A surface that mixes charged side chains, polar amides and aromatic rings poses an awkward chemical problem: a binder must cover the rings while replacing the hydrogen bonds that neighbouring polar groups would otherwise make with water. The target here, a DUF1653 domain-containing protein from Megasphaera, presented such a surface to an antibody Fv. Every structure and outcome below was computed, and none was measured in an assay.

Target sequence: MKHYNEYVDQRGWRYQAISMIGGEPYAICYQKKPGGGWHRMKQLMVRTTLAEAQQDLDEYAANKGWTGID

Starting Fv: VH: EVQLLESGGGLVQPGGSLRLSCAASGFTIIDSEMSWVRQAPGKGLEWVSSIFGSNSFTYYADSVKGRFTISRDNSKNTLYLQMNSLRAEDTAVYYCARFDDDYDDDHDEEDVWGQGTTVTVSS VL: QAVLTQPASLSASPGASASLTCTLRSGISVRFIIVYWYQQKPGSPPQYLLRYFNDYFKQQGSGVPSRFSGSKDASANAGILLISGLQSEDEADYYCMIIYKNIAVFGGGTKLTVL

Folding the sequences together gives this model.
């Protein structure tokens, strides 16, 4: 499975795994507008490692057909 | 109060054309994923086509690609299905539907189906 | 290699429970997908029952009795519609649906008979 840092859906919403202050934990978040606030994607669990969070996002994005951005 | 009302069904010969309409009320179709789903007599539900997003992204089942065109007129809040080169296997009740696949905290809309309009393709 | 597989029929007694399964094909994990459920009675359009992603992201359709509920069986890669306290009016066809890569896909449907 290809790994991307960020995904974009057809509405133009952006999705990333975001590090909490102090490192852990990592949450999947989305941004509706460029420069707007980030919102936690509550359906995906918070993870202790970036790799776990990124894998969840990659798998979720594949199901949705989102566009990966490096 | 949210409603979908299909129209434009009828009897048509193979190779003919027909345009279906779906008038929406109680919500704005540009904000929703709008779909056509059909059901042949005695058969299950078959997705036909969807349109969504401000850029009008369109998707089609393989069985209708190149023959059917989904569109909408946002000023009339109406969804269309243009059906060309009709075949006997296109005979079905055609439903207009709104499906909500949103992850936004501000959306909690339920799915809505119309009552259907019948298309019969027969010589 | 259907994307969604439902048993063609299921029978259960009034007052019992029915567990209707919707199995996704290999390569599509039920874990990260919304499973939608519809009821259809003869001569009528499908009616929305509910959708289920997890216990924090789910929705019951308006007027749908609480005895209808959604869940998932991750080990079976399946969505589940549970109907408890079965009534004769629950006799109907039941369809599952998913939206996968922007394409809606329906299961073949399960005919539930209440005897």
């Amino acid at each position: 499975m290809k790994h991307y840092n960020e995904y974009v859906d057809q509405r133009g919403w952006r999705y990333q795994a975001i590090s909490m202050i102090g490192g852990e934990p990592y949450a999947i978040c989305y941004q509706k507008k460029p420069g707007g606030g980030w919102h936690r994607m509550k359906q995906l669990m918070v993870r202790t490692t970036l790799a776990e969070a990124q894998q969840d996002l990659d798998e979720y994005a594949a199901n949705k057909g989102w566009t990966g951005i490096d | 109060e949210v409603q979908l009302l299909e129209s434009g069904g009828g009897l048509v010969q193979p190779g003919g054309s027909l345009r279906l309409s779906c008038a929406a009320s109680g919500f704005t179709i540009i904000d929703s994923e709008m779909s056509w789903v059909r059901q042949a007599p005695g058969k299950g539900l078959e997705w036909v086509s969807s349109i969504f997003g401000s850029n009008s992204f369109t998707y089609y089942a393989d069985s209708v690609k190149g023959r059917f065109t989904i569109s909408r007129d946002n000023s009339k809040n109406t969804l269309y299905l243009q059906m060309n080169s009709l075949r006997a296997e296109d005979t079905a009740v055609y439903y207009c539907a709104r499906f909500d696949d949103d992850y936004d905290d501000d959306h909690d809309e339920e799915d809505v189906w119309g009552q259907g309009t019948t298309v019969t393709v027969s010589s | 290699q259907a994307v969604l597989t439902q048993p063609a029929s299921l029978s259960a007694s009034p007052g019992a429970s029915a567990s209707l399964t919707c199995t996704l094909r290999s390569g599509i994990s039920v874990r990260f997908i919304i499973v939608y459920w519809y009821q259809q009675k003869p001569g009528s359009p499908p009616q929305y029952l509910l959708r289920y992603f997890n216990d924090y992201f789910k929705q019951q359709g308006s007027g749908v009795p609480s005895r209808f509920s959604g869940s998932k069986d991750a080990s079976a890669n399946a969505g589940i519609l549970l109907i408890s306290g079965l009534q004769s009016e629950d006799e109907a066809d039941y369809y599952c649906m998913i939206i996968y890569k922007n394409i809606a896909v329906f299961g073949g449907g399960t005919k539930l008979t209440v005897l």

Binder residues carry H: or L: for the heavy or light chain, and target residues have no prefix. Numbering is sequential along each chain. In the starting model, an acidic CDR-H3 faced R11, K32, K42 and K64, while light-chain aromatics lay against Q43, Y60 and N63. This design was the current lead at the outset.

Binding-wise, the L:I99L mutant was predicted to be impaired. The CDR-L3 isoleucine had no steady target contact, yet with leucine the complex could not be modelled reliably. Contacts did not explain the loss, and the mutation was dropped.

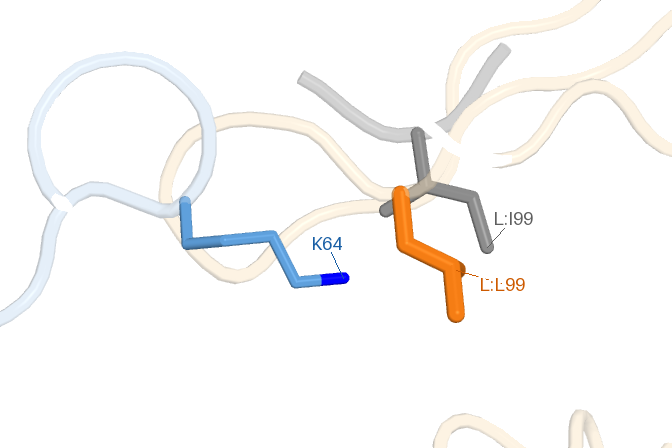
L:I99L near K64, with the old side chain gray, the new one orange and target residues blue. Here and below, any dashes link polar atoms that lie close in one sampled model; some don't hold up in repeat predictions, and the text doesn't count them.

Introduced into the binder, L:R31H+L:F57M compromised the predicted affinity and was discarded. L:R31 in CDR-L1 had formed a salt bridge with D56, despite lying near the like-charged R47, and L:F57 in CDR-L2 had rested against Q43. The mutant had no trustworthy pose, and either loss could have mattered.

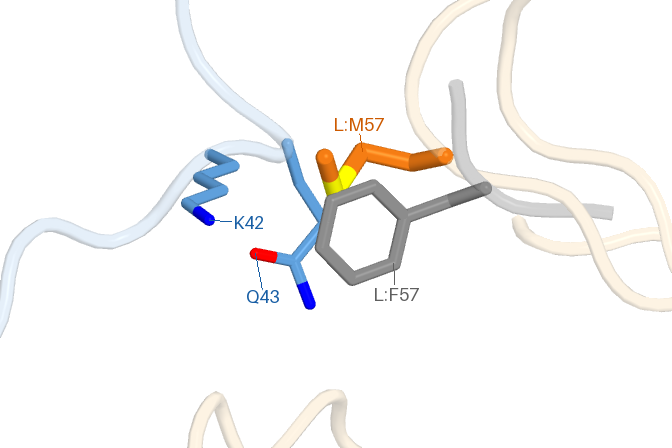
L:F57M beside K42 and Q43.

The H:D102F+H:D104G mutant was expected to bind more avidly, and became the current lead. In CDR-H3, position 102 exchanged a salt bridge with R11 for a backbone hydrogen bond to Y60. Position 104 gave up W13 packing and a K32 salt bridge, leaving a glycine that only grazed the surface. H:Y103 gained a backbone hydrogen bond to R11, while H:Y59 lost Q10 and H:D105 lost K42. A less charged, more flexible loop may have settled better, though neither mutation was tested alone.

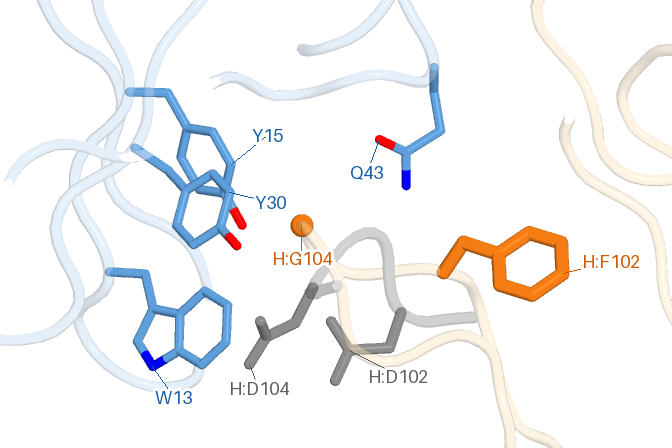
H:D102F+H:D104G with W13, Y15, Y30 and Q43, the old binder overlaid on the new pose.

Computed binding after L:N54D+L:Y100E was far weaker, so the lead stood. L:N54 in CDR-L2 had only brushed Q43, whereas L:Y100 in CDR-L3 had covered N63. No reliable pose emerged. Losing the ring or bringing carboxylates near neutral amides could each have been costly.

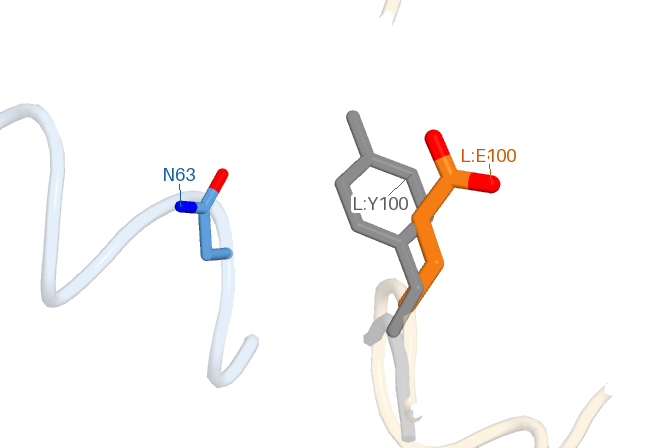
L:Y100E beside N63, overlaid on the earlier design's pose.

H:F102H+L:S29D yielded a looser binder in the model and was set aside. The histidine hydrogen-bonded to R11 in place of the backbone bond to Y60. In CDR-L1, L:D29 gained a backbone hydrogen bond to N63 but put negative charge near E59, which serine had merely skimmed. That repulsion, with the loss of the L:R31 salt bridge to D56, may have outweighed the gains.

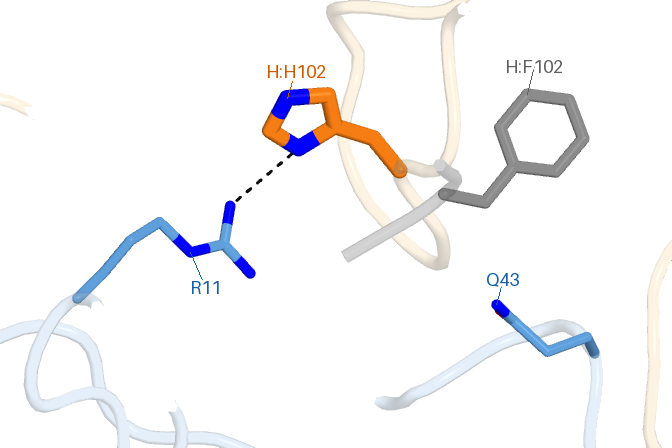
H:F102H with R11 and Q43.

In predicted binding, the H:D106E mutant was essentially unchanged and was not kept. This CDR-H3 aspartate had lightly touched W13 and K32, and glutamate made similarly faint contact with K42. Lengthening a peripheral acid apparently mattered little.

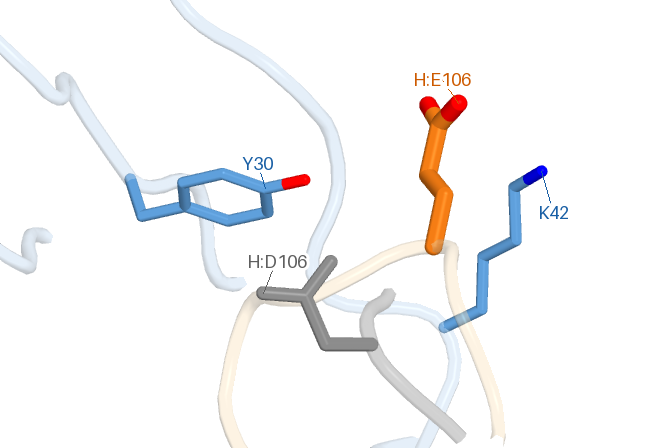
H:D106E with Y30 and K42, the old binder overlaid on the new pose.

Introducing H:Y103D improved the predicted affinity, and this mutant became the current lead. Tyrosine had leaned on R11. Aspartate kept the backbone hydrogen bond to that residue, hydrogen-bonded to Q43 and Y60, nestled against Y60 and W66, and formed a salt bridge with K64. A short carboxylate seemed well suited to this cluster of donors and positive charge.

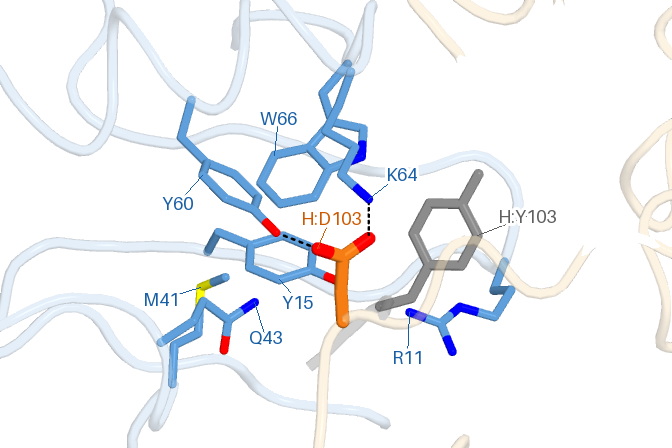
H:Y103D among R11, Q43, Y60, K64 and W66.

The H:D105L mutant was expected to bind less avidly than the current lead and was dropped. The CDR-H3 aspartate had hydrogen-bonded to Y30 through both backbone and side chain. Leucine instead lay against Y30, M41 and Q43, while H:D103 lost its bonds to R11 and Q43. Nonpolar contact apparently could not replace this polar network.

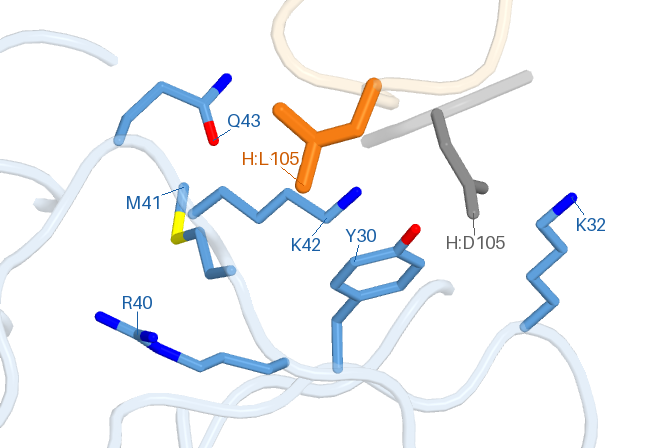
H:D105L with Y30, M41, K42 and Q43.

Modelled binding after H:D106E+L:Y100N was far weaker, and the pair was rejected. Glutamate preserved the K32 salt bridge that H:D106 made in this lead, but asparagine scarcely reached N63, and L:I33 also lost its packing there. Since H:D106E had been neutral in the previous lead, removal of the tyrosine was the likelier cause.

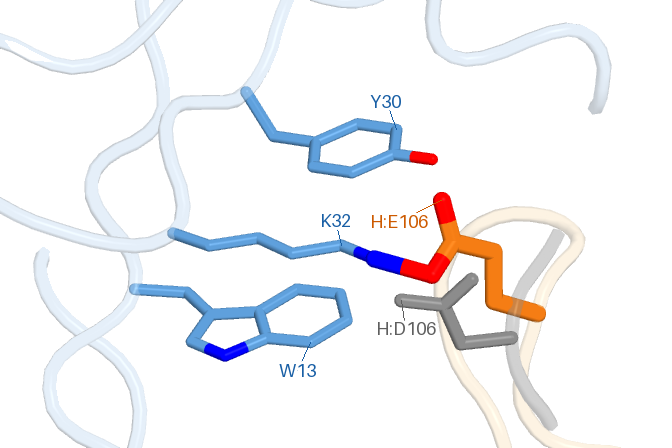
H:D106E with W13, Y30 and K32.

L:F53E yielded a far looser predicted binder and was discarded. The CDR-L2 phenylalanine had packed against Q43 and Y60. Glutamate still met Q43 but replaced the Y60 packing with a hydrogen bond, and the bonds from H:D103 to R11 and L:K101 to A62 disappeared. A carboxylate is costly to strip of water, which probably made it a poor substitute for the ring.

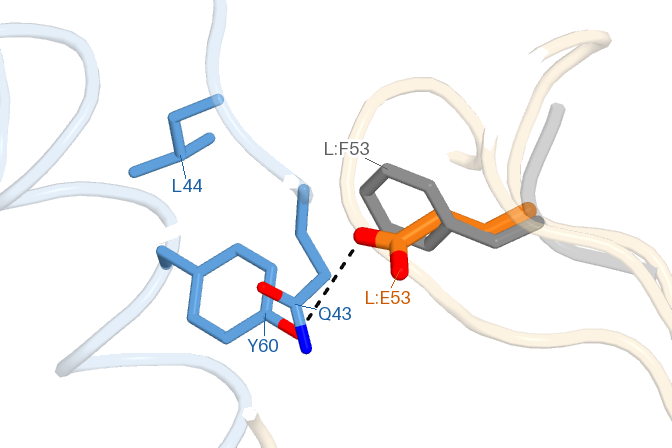
L:F53E with Q43, L44 and Y60.

Binding-wise, the H:G104Y+L:Y100M mutant was predicted to be impaired, leaving the lead in place. Where glycine had grazed Y30, tyrosine filled a patch including W13, Y15, Y30, Y60 and W66. However, H:D103 lost its K64 salt bridge, R11 bond and Y60 packing, and methionine hardly touched N63. The new ring may have displaced its neighbour, although its effect could not be separated from the loss of L:Y100.

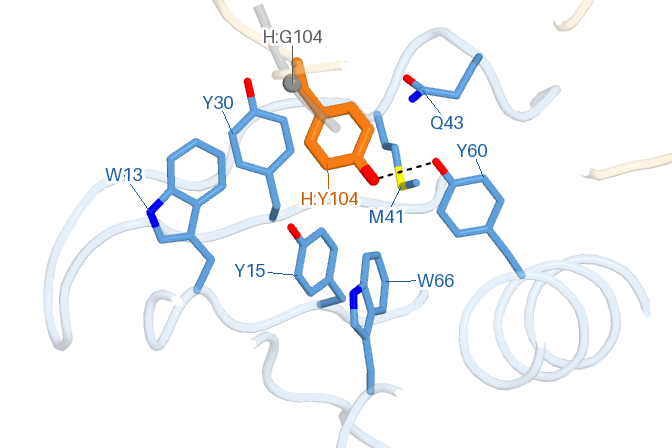
H:G104Y among W13, Y15, Y30, Y60 and W66.

Introduced together, H:S54I+H:H107G lowered the computed affinity and were not retained. In CDR-H2, serine had skimmed Q10, and isoleucine only skimmed Q10 and R11. In CDR-H3, glycine lost the histidine's faint contact with R11. These small changes did not explain the result, though glycine might have loosened the loop.

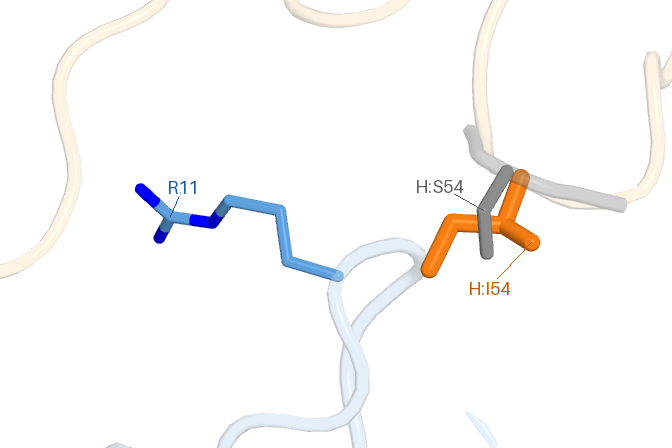
H:S54I beside R11.

The L:F32P+L:F53S mutant was expected to bind far less avidly and was rejected. L:F32 in CDR-L1 had spanned L44, D56, E59 and Y60, with a backbone hydrogen bond to N63; proline retained only the E59 and Y60 packing. L:S53 hydrogen-bonded to the Q43 backbone but no longer covered Q43 or Y60. Removing both rings probably stripped away much of the nonpolar contact around Y60.

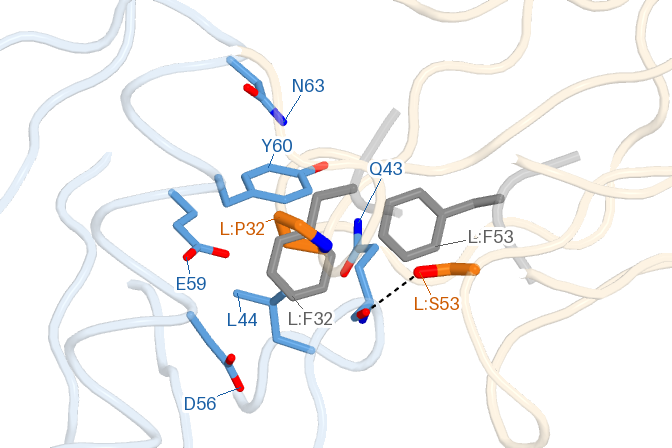
L:F32P+L:F53S with Q43, L44, D56, E59, Y60 and N63.

Predicted binding after L:N54D alone was weaker, so asparagine stayed. In this lead it hydrogen-bonded to the Q43 backbone, whereas aspartate made no steady contact, and CDR-H3 bonds to K64, Q43 and Y30 were lost as well. An amide can donate a hydrogen bond and a carboxylate cannot, a plausible reason for the difference.

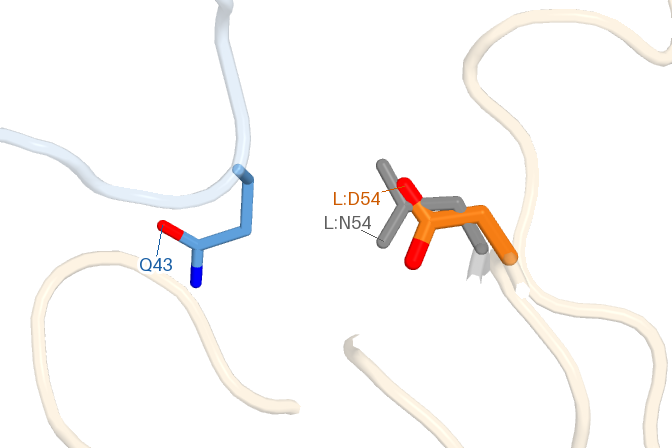
L:N54D beside Q43.

H:D106E+L:I33F, applied to the current lead, yielded a far looser binder in the model and was dropped. H:D106 had paired with K32, and L:I33 in CDR-L1 had sat against N63. The mutant could not be placed with confidence. Given the earlier tolerance of H:D106E alone, crowding by the larger phenylalanine was a reasonable but unproven explanation.

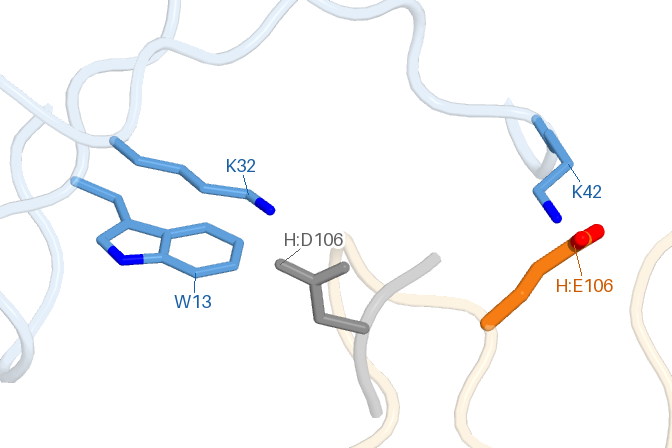
H:D106E with W13, K32 and K42, overlaid on the earlier design's pose.

In predicted binding, the H:D103W+L:K101Y mutant was severely impaired and was discarded. It removed the aspartate that engaged R11, Q43, Y60, K64 and W66, and altered a CDR-L3 residue bonded to the backbones of A62 and N63. No dependable pose resulted, but tryptophan could not have supplied the K64 salt bridge and was probably too bulky.

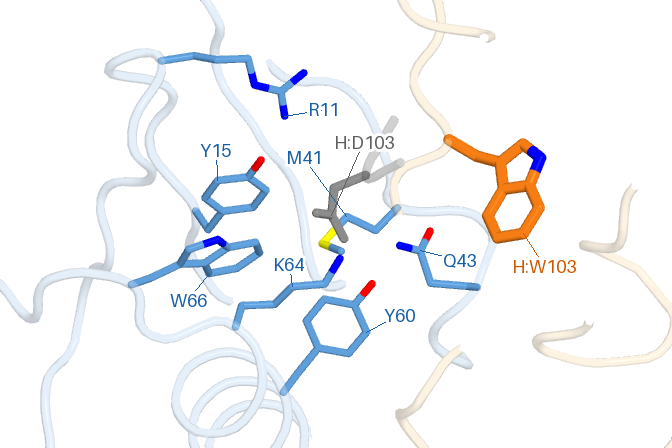
H:D103W among R11, Q43, Y60, K64 and W66, overlaid on the earlier design's pose.

Introduced into the binder, H:S54I+L:I34T improved the predicted affinity, and this mutant became the current lead. Unlike the loosely touching serine, H:I54 packed against R11 and made a backbone-to-backbone hydrogen bond with Q10. In CDR-L1, threonine gave up a marginal contact with K64. CDR-H3 also adjusted: H:F102 and H:G104 gained backbone bonds to Q43, while H:D103 lost its Q43 bond and Y60 packing. Because H:S54I had fared worse alongside H:H107G, the gain could not be assigned to isoleucine alone.

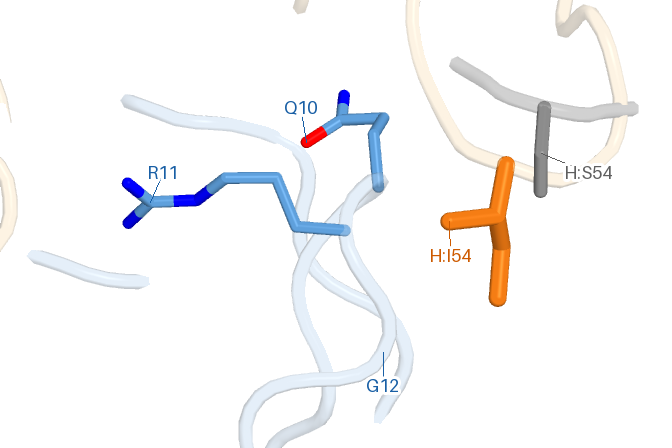
H:S54I with Q10, R11 and G12.

The L:V35I+L:I99L mutant was expected to bind about as well as the current lead and was not adopted. Position 35 in CDR-L1 stayed off the target, and position 99 brushed N63 with either side chain. L:N102 gained a backbone bond with K64 as L:F32 lost its bond to N63, perhaps an even exchange. The earlier penalty for L:I99L thus seemed to depend on context.

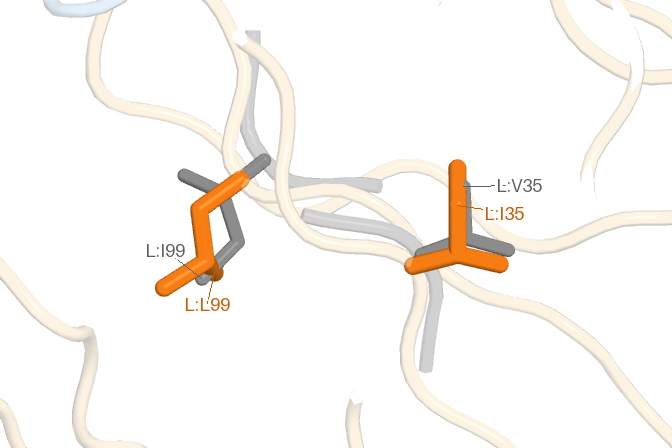
Close-up of L:V35I+L:I99L, with no target residue near enough to be drawn.

The best design combined H:S54I+H:D102F+H:Y103D+H:D104G+L:I34T. It had a confidently modelled interface and was predicted to bind far better than the starting Fv.

Final sequence: VH: EVQLLESGGGLVQPGGSLRLSCAASGFTIIDSEMSWVRQAPGKGLEWVSSIFGINSFTYYADSVKGRFTISRDNSKNTLYLQMNSLRAEDTAVYYCARFDDFDGDDHDEEDVWGQGTTVTVSS VL: QAVLTQPASLSASPGASASLTCTLRSGISVRFITVYWYQQKPGSPPQYLLRYFNDYFKQQGSGVPSRFSGSKDASANAGILLISGLQSEDEADYYCMIIYKNIAVFGGGTKLTVL

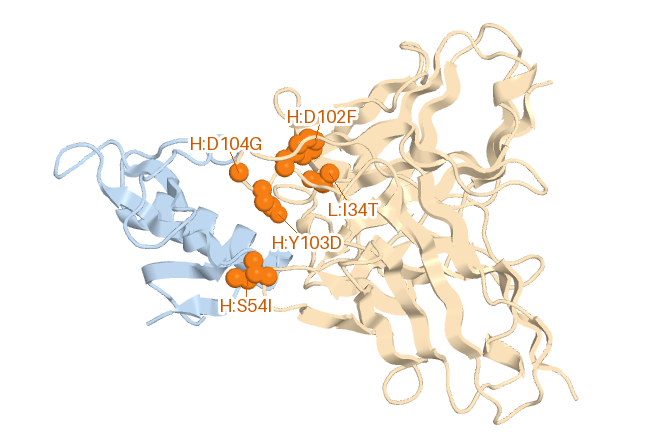
The whole final complex, with the target pale blue, the binder pale orange and side chains that differ from the start as orange spheres.

The predictions favored aromatic packing from the light chain: L:F32 and L:F53 around Y60, and L:Y100 beside the aliphatic L:I33 on N63. From CDR-H3 they favored short acids with specific partners, H:D103 for K64 and Y60, and H:D105 for Y30. Acid was not needed throughout the loop, since H:F102 and H:G104 together outperformed aspartates. H:I54 against R11 was favored in combination with L:I34T.

The changes to avoid, by the same predictions, were carboxylates at L:53 or L:54, a large aromatic at H:103 and leucine at H:105. Paired mutants also argued, less directly, against replacing L:R31, L:F32, L:I33 or L:Y100, or enlarging H:G104. On this surface, extra packing did not appear to pay when it broke up the polar network around H:D103 and H:D105.